# Reworking an antibody Fv against thioredoxin, one trial at a time

Target, thioredoxin: MKRVRNPVIKKPVEITENTFNDFITRKKYAIIDCWAAWCMPCRIIAPSIEKIAEEYGDKVAVGKLDVDKNRGIASKFGIMSIPTVLFFRDGHLVDNIIGAVPKHVLEEKLKQVMG
Starting design, an antibody Fv with a heavy variable chain (VH) and a light variable chain (VL): VH: QVQLQQSGPELVRPGVSVKISCKGSGYTFTDYAMHWVKQSHAKSLEWIGVFFIGFDVANYNQKFKGRATMTVDKSSSTAYMELARLTSEDSAIYYCARSDGINMFDLGLDYWGQGTSVTVSS VL: DIVLTQSPASLAVSLGQRATISCRASESLFKLGYNFLNWFQQKPGQPPKLLISAASKLESGVPARFIGSGSGTDFSLNIHPVEEDDTAMYFCQQNLHDTFTFGGGTKLEIK

A model of the two together, with the target as the first chain:
Amino acid sequence: MKRVRNPVIKKPVEITENTFNDFITRKKYAIIDCWAAWCMPCRIIAPSIEKIAEEYGDKVAVGKLDVDKNRGIASKFGIMSIPTVLFFRDGHLVDNIIGAVPKHVLEEKLKQVMG
Amino acid sequence: QVQLQQSGPELVRPGVSVKISCKGSGYTFTDYAMHWVKQSHAKSLEWIGVFFIGFDVANYNQKFKGRATMTVDKSSSTAYMELARLTSEDSAIYYCARSDGINMFDLGLDYWGQGTSVTVSS
Amino acid sequence: DIVLTQSPASLAVSLGQRATISCRASESLFKLGYNFLNWFQQKPGQPPKLLISAASKLESGVPARFIGSGSGTDFSLNIHPVEEDDTAMYFCQQNLHDTFTFGGGTKLEIK
């Protein structure tokens, strides 16, 4: 039986404190959905993040970070509310969106970052 | 000035439905969430659910799921709550209340409607 | 559902004195440095009014004599000095769980 790579369905990658630095540098651009399991508004934007991963995953690293389980990173970036979406360019935080927003607002910000 | 204006009192018989309206003004209606709260005769408050207006997403208290239906008309900045199969236990004051809804840490119910009295008589 | 237990059920306080209202949650409301506990005032014939969010954050237009404190499962609302206008029902409310719940209420009367 031949070893065949499964078709890549680009999905958000779960990020932890140990994988964070590699994640934000694996591509020129990264977007991180900061969430927690108890956060009702966070669940509203989750489908939009999944769609962005499907559509932009070749150019943009798309991840999810559970801030309740990764408090060190939440503190480092001053995450004081959720959901918060972080935008990285060349391994550096360059912008964010605080609160739940429609997919097109996330896309507009991503395009501005990719400029 | 933020205002939430609710529809007038309802007197209905058991087994019918009632639909209450809540018109928001003085703010951008779609930037917020609308909650509905039942207050049975002077003491207990029960949260019915929340509608995240800009996303058209509802989250219901399990006790009301299947009987309560929350909707909005964005063009008139009006939220609606319909409660079906009414019994005498549904006699109460029903409030709409607003929250930020887009940030978990801003889900405080900061503005309330005046309330709509629903009386279910046998 | 998270149960909120308020005490006392009613309270009569002399003008100018301190009123203390307790709210105990059946599980911790503290997440990510935030307490998901709010306080409401409801005067006769009026809707509830948000006084305090996040256990201790005073809402705009609310007098500083209203002080919320506590964390986790044990919270209190202190009113000092109590004024005649404070005659009302007071409710705690949690907004952590997917179903928001309210305490049973405390009636405050001014002697």

Residues are numbered sequentially along each chain shown. All the structures here, and every gain, loss or tie, are computational estimates, not measurements.

The site on thioredoxin, a small redox protein, centres on the loop residues W38 and C39 and the start of the helix that follows, M40 to I45. Around them lie V67, the stretch I79 to P83, and the segment I98 to P102. The target offers mostly nonpolar side chains, with exposed backbone between them and one positive charge at R43.

In the starting design, VH CDR-H2 covers M40 and I44 with F52, F55 and N59. CDR-H3 runs across the middle: I102 and M104 form backbone hydrogen bonds with the target's A100 and I82, and F105 lies against W38, M80 and S81. The VL surrounds W38 with K31, L32, F36 and L96, while its D98 forms a salt bridge with R43.

Each mutant below is compared with the working design, the best so far.

## VH F55I

In CDR-H2, F55 touches the target's I44, A100, V101 and P102. Can a smaller, non-aromatic I do the job?

Result: The mutant is predicted to bind worse, so F55 stays. I55 still reaches the same four target residues, but VH N103 loses its hydrogen bond to S81. A likely factor is that I offers less surface than F.

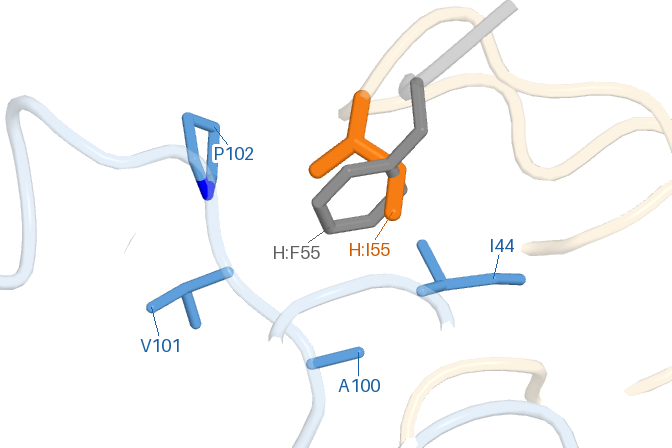
VH F55I beside the target's I44, A100, V101 and P102; the old side chain is gray, the new one orange and the target blue. Each close-up shows one of several predicted models, with close polar atoms joined by dashes; a bond that most other predictions lack is treated as absent in the text.

## VH F55N with VH F105Q

Two aromatic residues become polar amides, one in CDR-H2 and one in CDR-H3. What happens when both change at once?

Result: Computed binding goes up, and both mutations enter the working design. N55 keeps contact with I44 and hydrogen-bonds to the backbone of V101. Q105 gives up F105's contacts with W38 and M80, but hydrogen-bonds to S81 and to the backbone of M80 and I82. Polar side chains probably suit the exposed backbone here, though this trial cannot divide the credit.

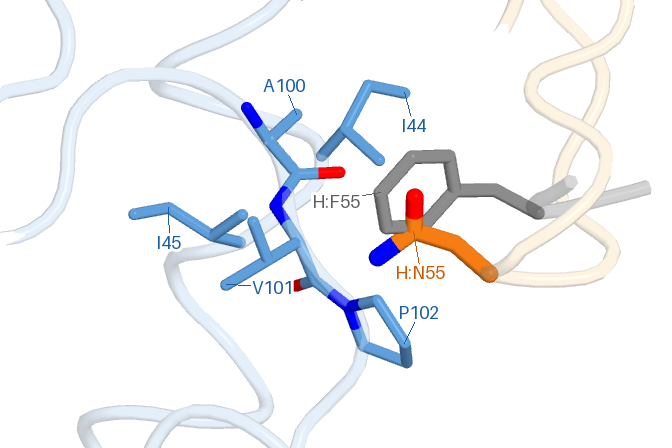
VH F55N with the target's I44, I45, A100, V101 and P102.

## VH I102L

I102, in CDR-H3, lies against G99, A100 and V101, and its backbone bonds to that of A100. Does the branching of this side chain matter?

Result: There is essentially no change, and I102 stays. L102 keeps every one of those contacts, as might be expected from a nonpolar side chain of the same size.

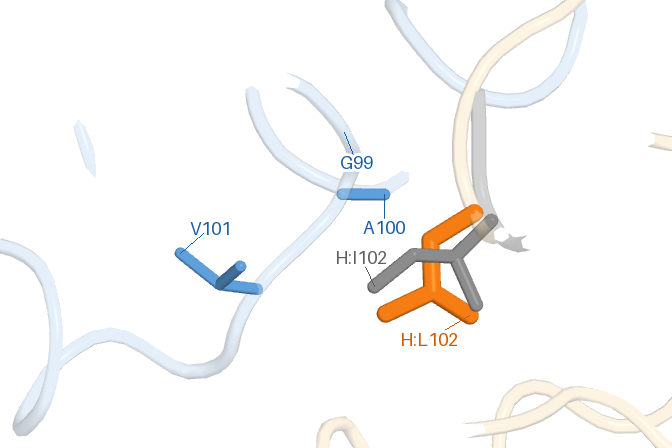
VH I102L with the target's G99, A100 and V101.

## VH I102L with VH N103T

The same I-to-L swap now comes with a change next door, where N103 hydrogen-bonds to S81 and touches I98. Does T103 alter the picture?

Result: The pair comes out level with the working design and is not adopted. T103 loses the hydrogen bond but touches S81, I82 and I98, while the backbone bond at position 102 holds. The contacts lost and gained may roughly offset each other.

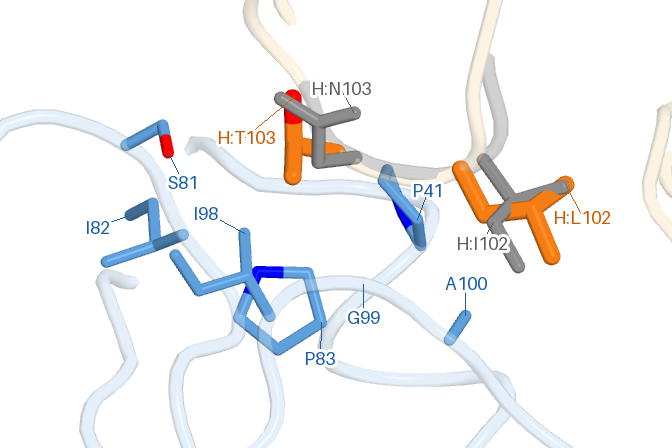
VH N103T and I102L with the target's P41, S81, I82, P83, I98, G99 and A100.

## VL L32K with VL L96F

L32 in CDR-L1 touches W38, V67 and I82, and L96 in CDR-L3 touches W38. How do a positive charge at one position and an aromatic ring at the other fare together?

Result: Computed binding goes down, and neither mutation is kept. K32 loses I82, F96 still meets W38, and VH Q105 loses its hydrogen bond to the backbone of M80. A charge among nonpolar neighbours is a plausible cost, but the two effects are not separated.

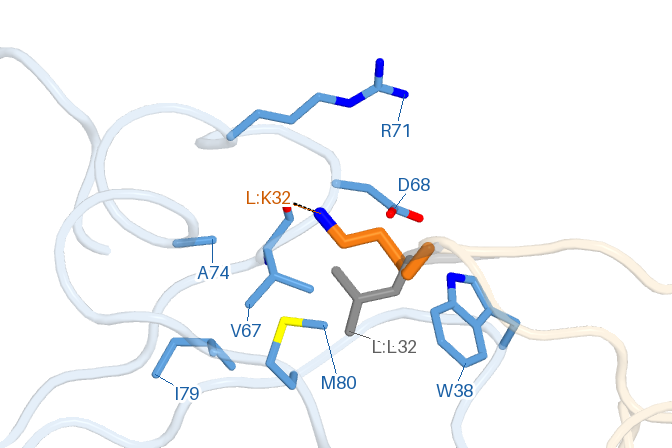
VL L32K with the target's W38, V67, D68, R71, A74, I79 and M80.

## VH Q105L with VL L96V

Q105 is now the working residue in CDR-H3. What if it becomes nonpolar while L96 in the VL is trimmed to V?

Result: The double mutant is predicted to bind worse and is set aside. L105 touches S81 but has none of Q105's hydrogen bonds, and V96 makes only slight contact with W38. L cannot replace those side-chain hydrogen bonds, which may explain part of the drop; the smaller V96 may account for some too.

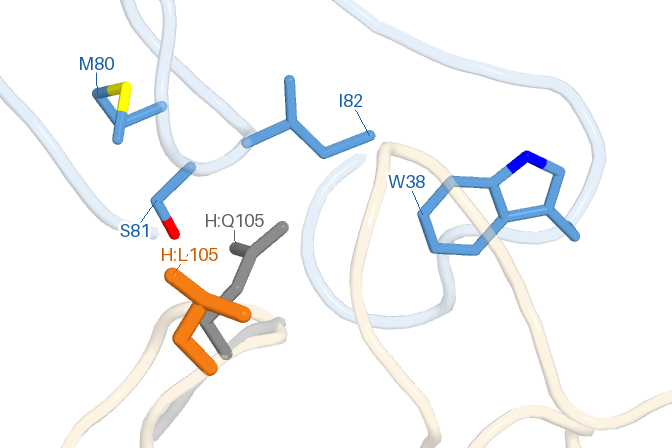
VH Q105L with the target's W38, M80, S81 and I82.

## VH I102E

Back to the nonpolar spot beside G99, A100 and V101. Can it take a negatively charged side chain?

Result: The mutant is expected to bind worse, and I102 remains. E102 keeps the backbone bond with A100, but its side-chain contacts vanish and N103 loses touch with S81 and I98. A charged group probably fits poorly against this nonpolar patch.

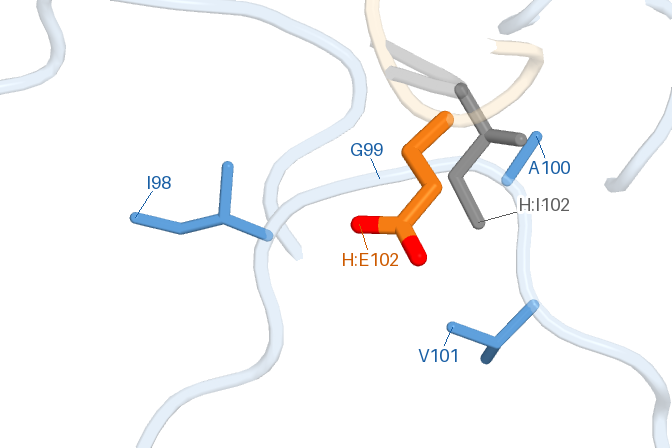
VH I102E with the target's I98, G99, A100 and V101.

## VH Q105W with VL K31L

A large aromatic residue replaces Q105, and K31, which lies against W38 from CDR-L1, loses its charge. Does the interface accept both?

Result: Computed binding goes down by a large margin, and the working design stands. Neither new side chain is placed reliably in the model, so the contacts cannot explain the fall or show which mutation matters more.

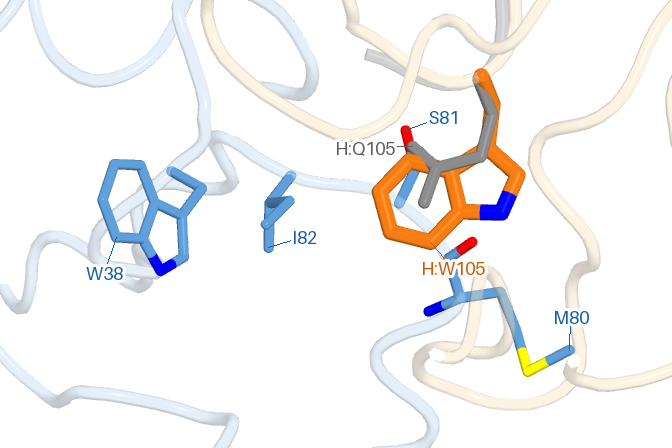
VH Q105W with the target's W38, M80, S81 and I82.

## VH G54A

G54, in CDR-H2, has only slight contact with P102. Does adding a single methyl group help or hurt?

Result: Neither, to any clear degree; the prediction is about even and G54 stays. A54 does make firmer contact with P102, but so small a group at the edge of the site may simply add little.

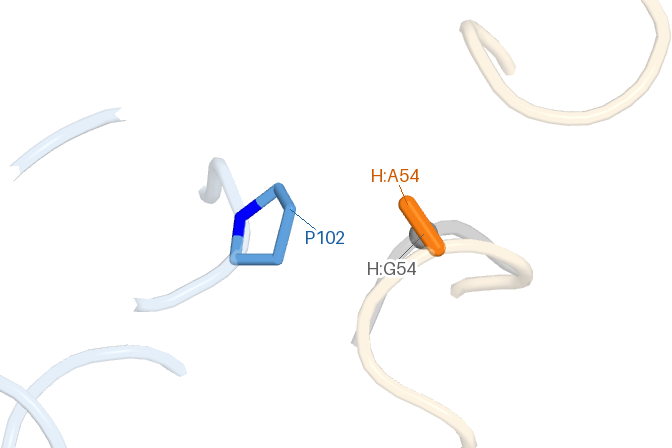
VH G54A with the target's P102.

## VH N55L

N55 arrived together with Q105. With Q105 left in place, how does a nonpolar L compare at position 55?

Result: The mutant is predicted to bind worse, so N55 stays. L55 touches A100, V101 and P102, but loses I44 and the hydrogen bond to the backbone of V101. F52 and I102 also lose contacts nearby. The missing hydrogen bond, which L cannot make, is a likely contributor.

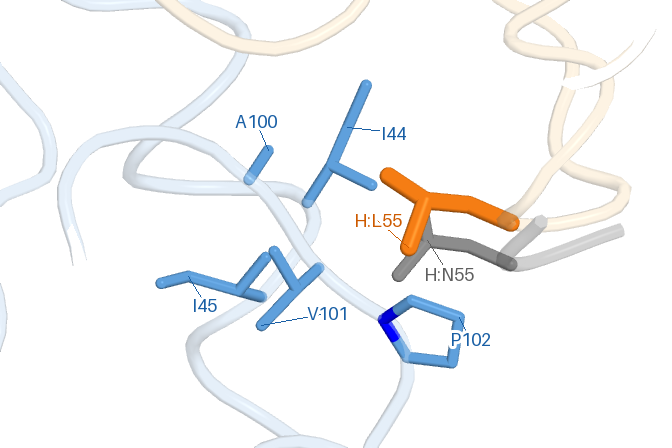
VH N55L with the target's I44, I45, A100, V101 and P102.

## VH I102Y

L is tolerated at position 102 and E is not. What about a large aromatic residue?

Result: Computed binding drops sharply, and I102 is retained. Y102 still touches G99 and A100 and keeps the backbone bond, losing only V101, while F52 loses A100. These modest changes do not fully account for so large a fall; the extra bulk of Y is one possible cause.

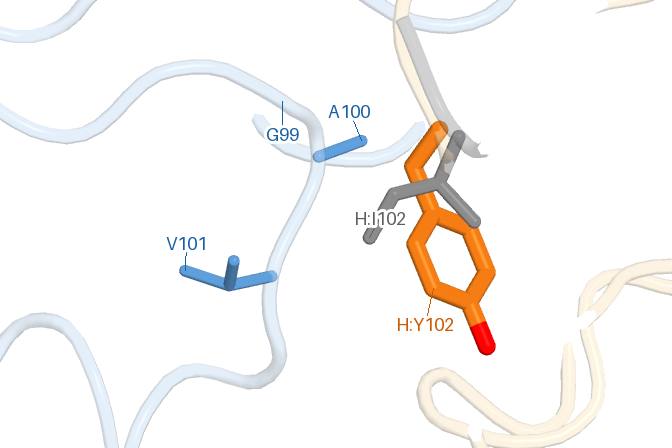
VH I102Y with the target's G99, A100 and V101.

## VL L32V with VL F36Y

Both CDR-L1 residues touch W38. Can L32 be shortened and F36 gain a hydroxyl without a penalty?

Result: The double mutant is predicted to bind about as well as the working design, which is left unchanged. V32 loses V67 and I82 but keeps W38, as does Y36. Both replacements preserve the broad character of the originals, which may be why the pair is tolerated.

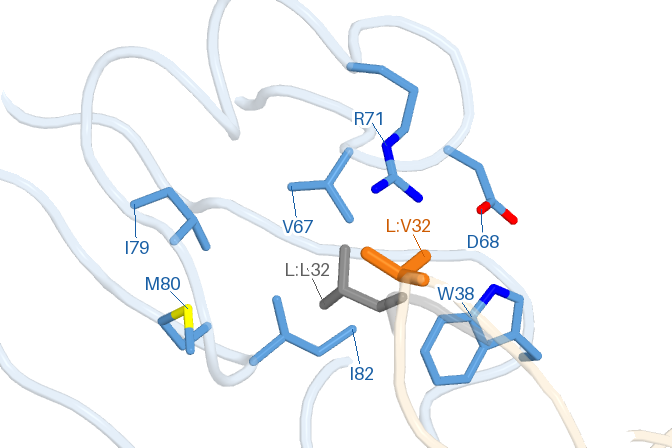
VL L32V with the target's W38, V67, D68, R71, I79, M80 and I82.

## VH M104Q

M104 sits at the centre of CDR-H3, touching W38, C39, P41 and I82 and sharing a backbone hydrogen bond with I82. Would a polar side chain of similar length serve here?

Result: The mutant is predicted to bind better, and Q104 joins the working design. It keeps W38, C39, P41 and the backbone bond, and its side chain adds a hydrogen bond to the backbone of M40. That added bond is a reasonable explanation, even though Q105 loses its hydrogen bond to S81.

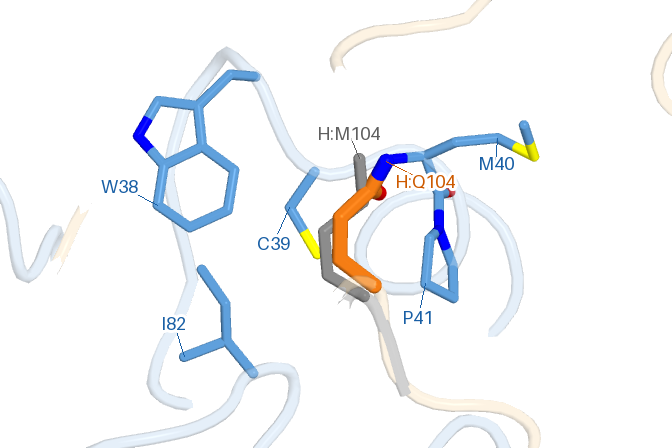
VH M104Q with the target's W38, C39, M40, P41 and I82.

## VH I102L with VL K31R

I102L returns, this time with a swap of one positive charge for another in CDR-L1. Does the pairing behave like I102L alone?

Result: No; computed binding falls a long way, and both mutations are dropped. L102 keeps G99, A100 and the backbone bond, and R31 still touches W38. Elsewhere, VH L107 loses M40 and VL H97 loses its backbone bond with W38. This trial alone cannot assign the blame.

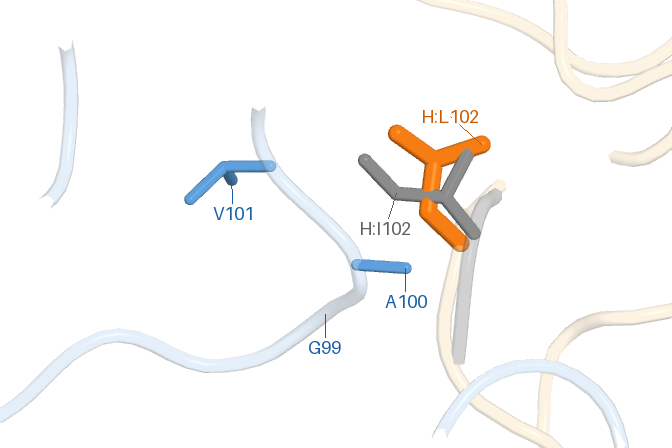
VH I102L with the target's G99, A100 and V101.

## VH Q104F with VH Q105L

Neighbouring Q residues in CDR-H3 both turn nonpolar. Can added hydrophobic surface make up for their polar contacts?

Result: Not according to the prediction, which is far worse; both Q residues stay. F104 touches W38, P41, S81 and I82 but loses the backbone bonds to M40 and I82, and L105 has little contact with M80 or S81. The lost hydrogen bonds probably matter, though the two positions are not separated.

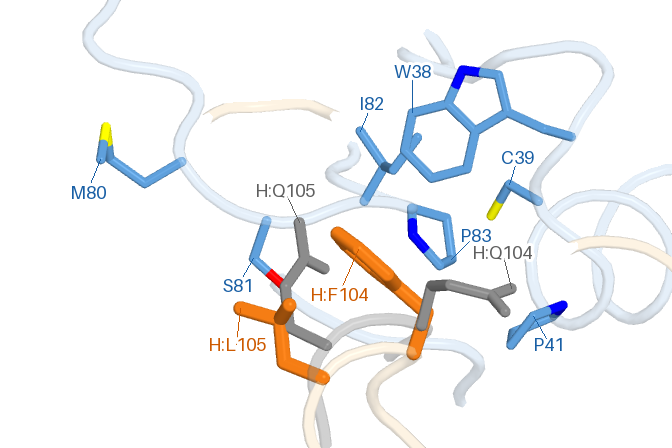
VH Q104F and Q105L with the target's W38, C39, P41, M80, S81, I82 and P83.

## VL K31R

Tested by itself, does R do as well as K against W38?

Result: The mutant is predicted to bind worse, and K31 stays. R31 keeps both the positive charge and the contact with W38; the listed loss is between VH L107 and M40. The contacts offer no clear reason.

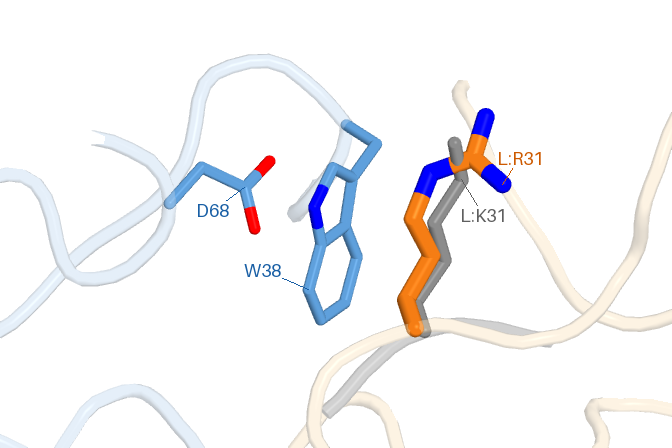
VL K31R with the target's W38 and D68.

## The final design

Final design: VH: QVQLQQSGPELVRPGVSVKISCKGSGYTFTDYAMHWVKQSHAKSLEWIGVFFIGNDVANYNQKFKGRATMTVDKSSSTAYMELARLTSEDSAIYYCARSDGINQQDLGLDYWGQGTSVTVSS VL: DIVLTQSPASLAVSLGQRATISCRASESLFKLGYNFLNWFQQKPGQPPKLLISAASKLESGVPARFIGSGSGTDFSLNIHPVEEDDTAMYFCQQNLHDTFTFGGGTKLEIK

The best design overall carries F55N, M104Q and F105Q, all in the VH, with the VL unchanged. It is predicted to bind better than the starting design.

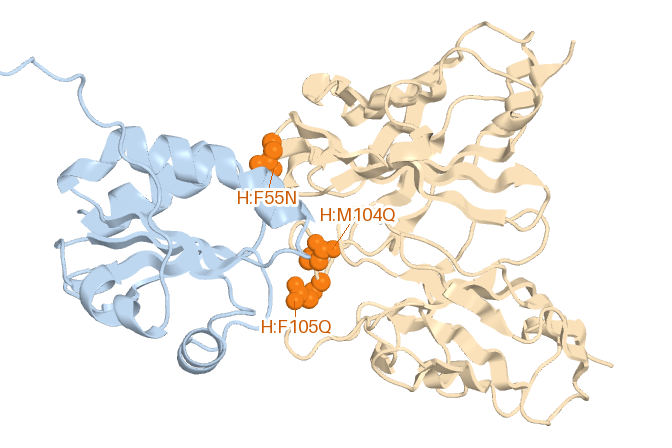
The whole final complex, with the target pale blue, the binder pale orange and the side chains that differ from the start as orange spheres.

## What this target wants from a binder

The predictions favor polar side chains where CDR-H3 crosses the target's backbone. At VH 104, Q beats M in a direct comparison. At VH 105, Q arrives in a winning pair, and each replacement tried later does worse, but always alongside another mutation, so its own share stays uncertain. At VH 55, N does better than L with Q105 present; its advantage over F was never isolated.

VH 102 needs a medium-sized nonpolar side chain against G99, A100 and V101. I and L look interchangeable there, while the charge of E and the bulk of Y are best avoided.

Around W38, the VL supplies a mostly nonpolar surround. Positions 32 and 36 accept V and Y together, whereas K at 32 appears in a losing pair. L96 is best left alone for now, since F and V there were seen only in losing pairs. K31 is worth keeping: even R is predicted to be worse, for reasons the contacts do not show.

Other supports were never tested. VH F52 and L107 and VL F100 provide nonpolar contact around M40, and VL D98 pairs its negative charge with R43. Keeping them is the cautious choice.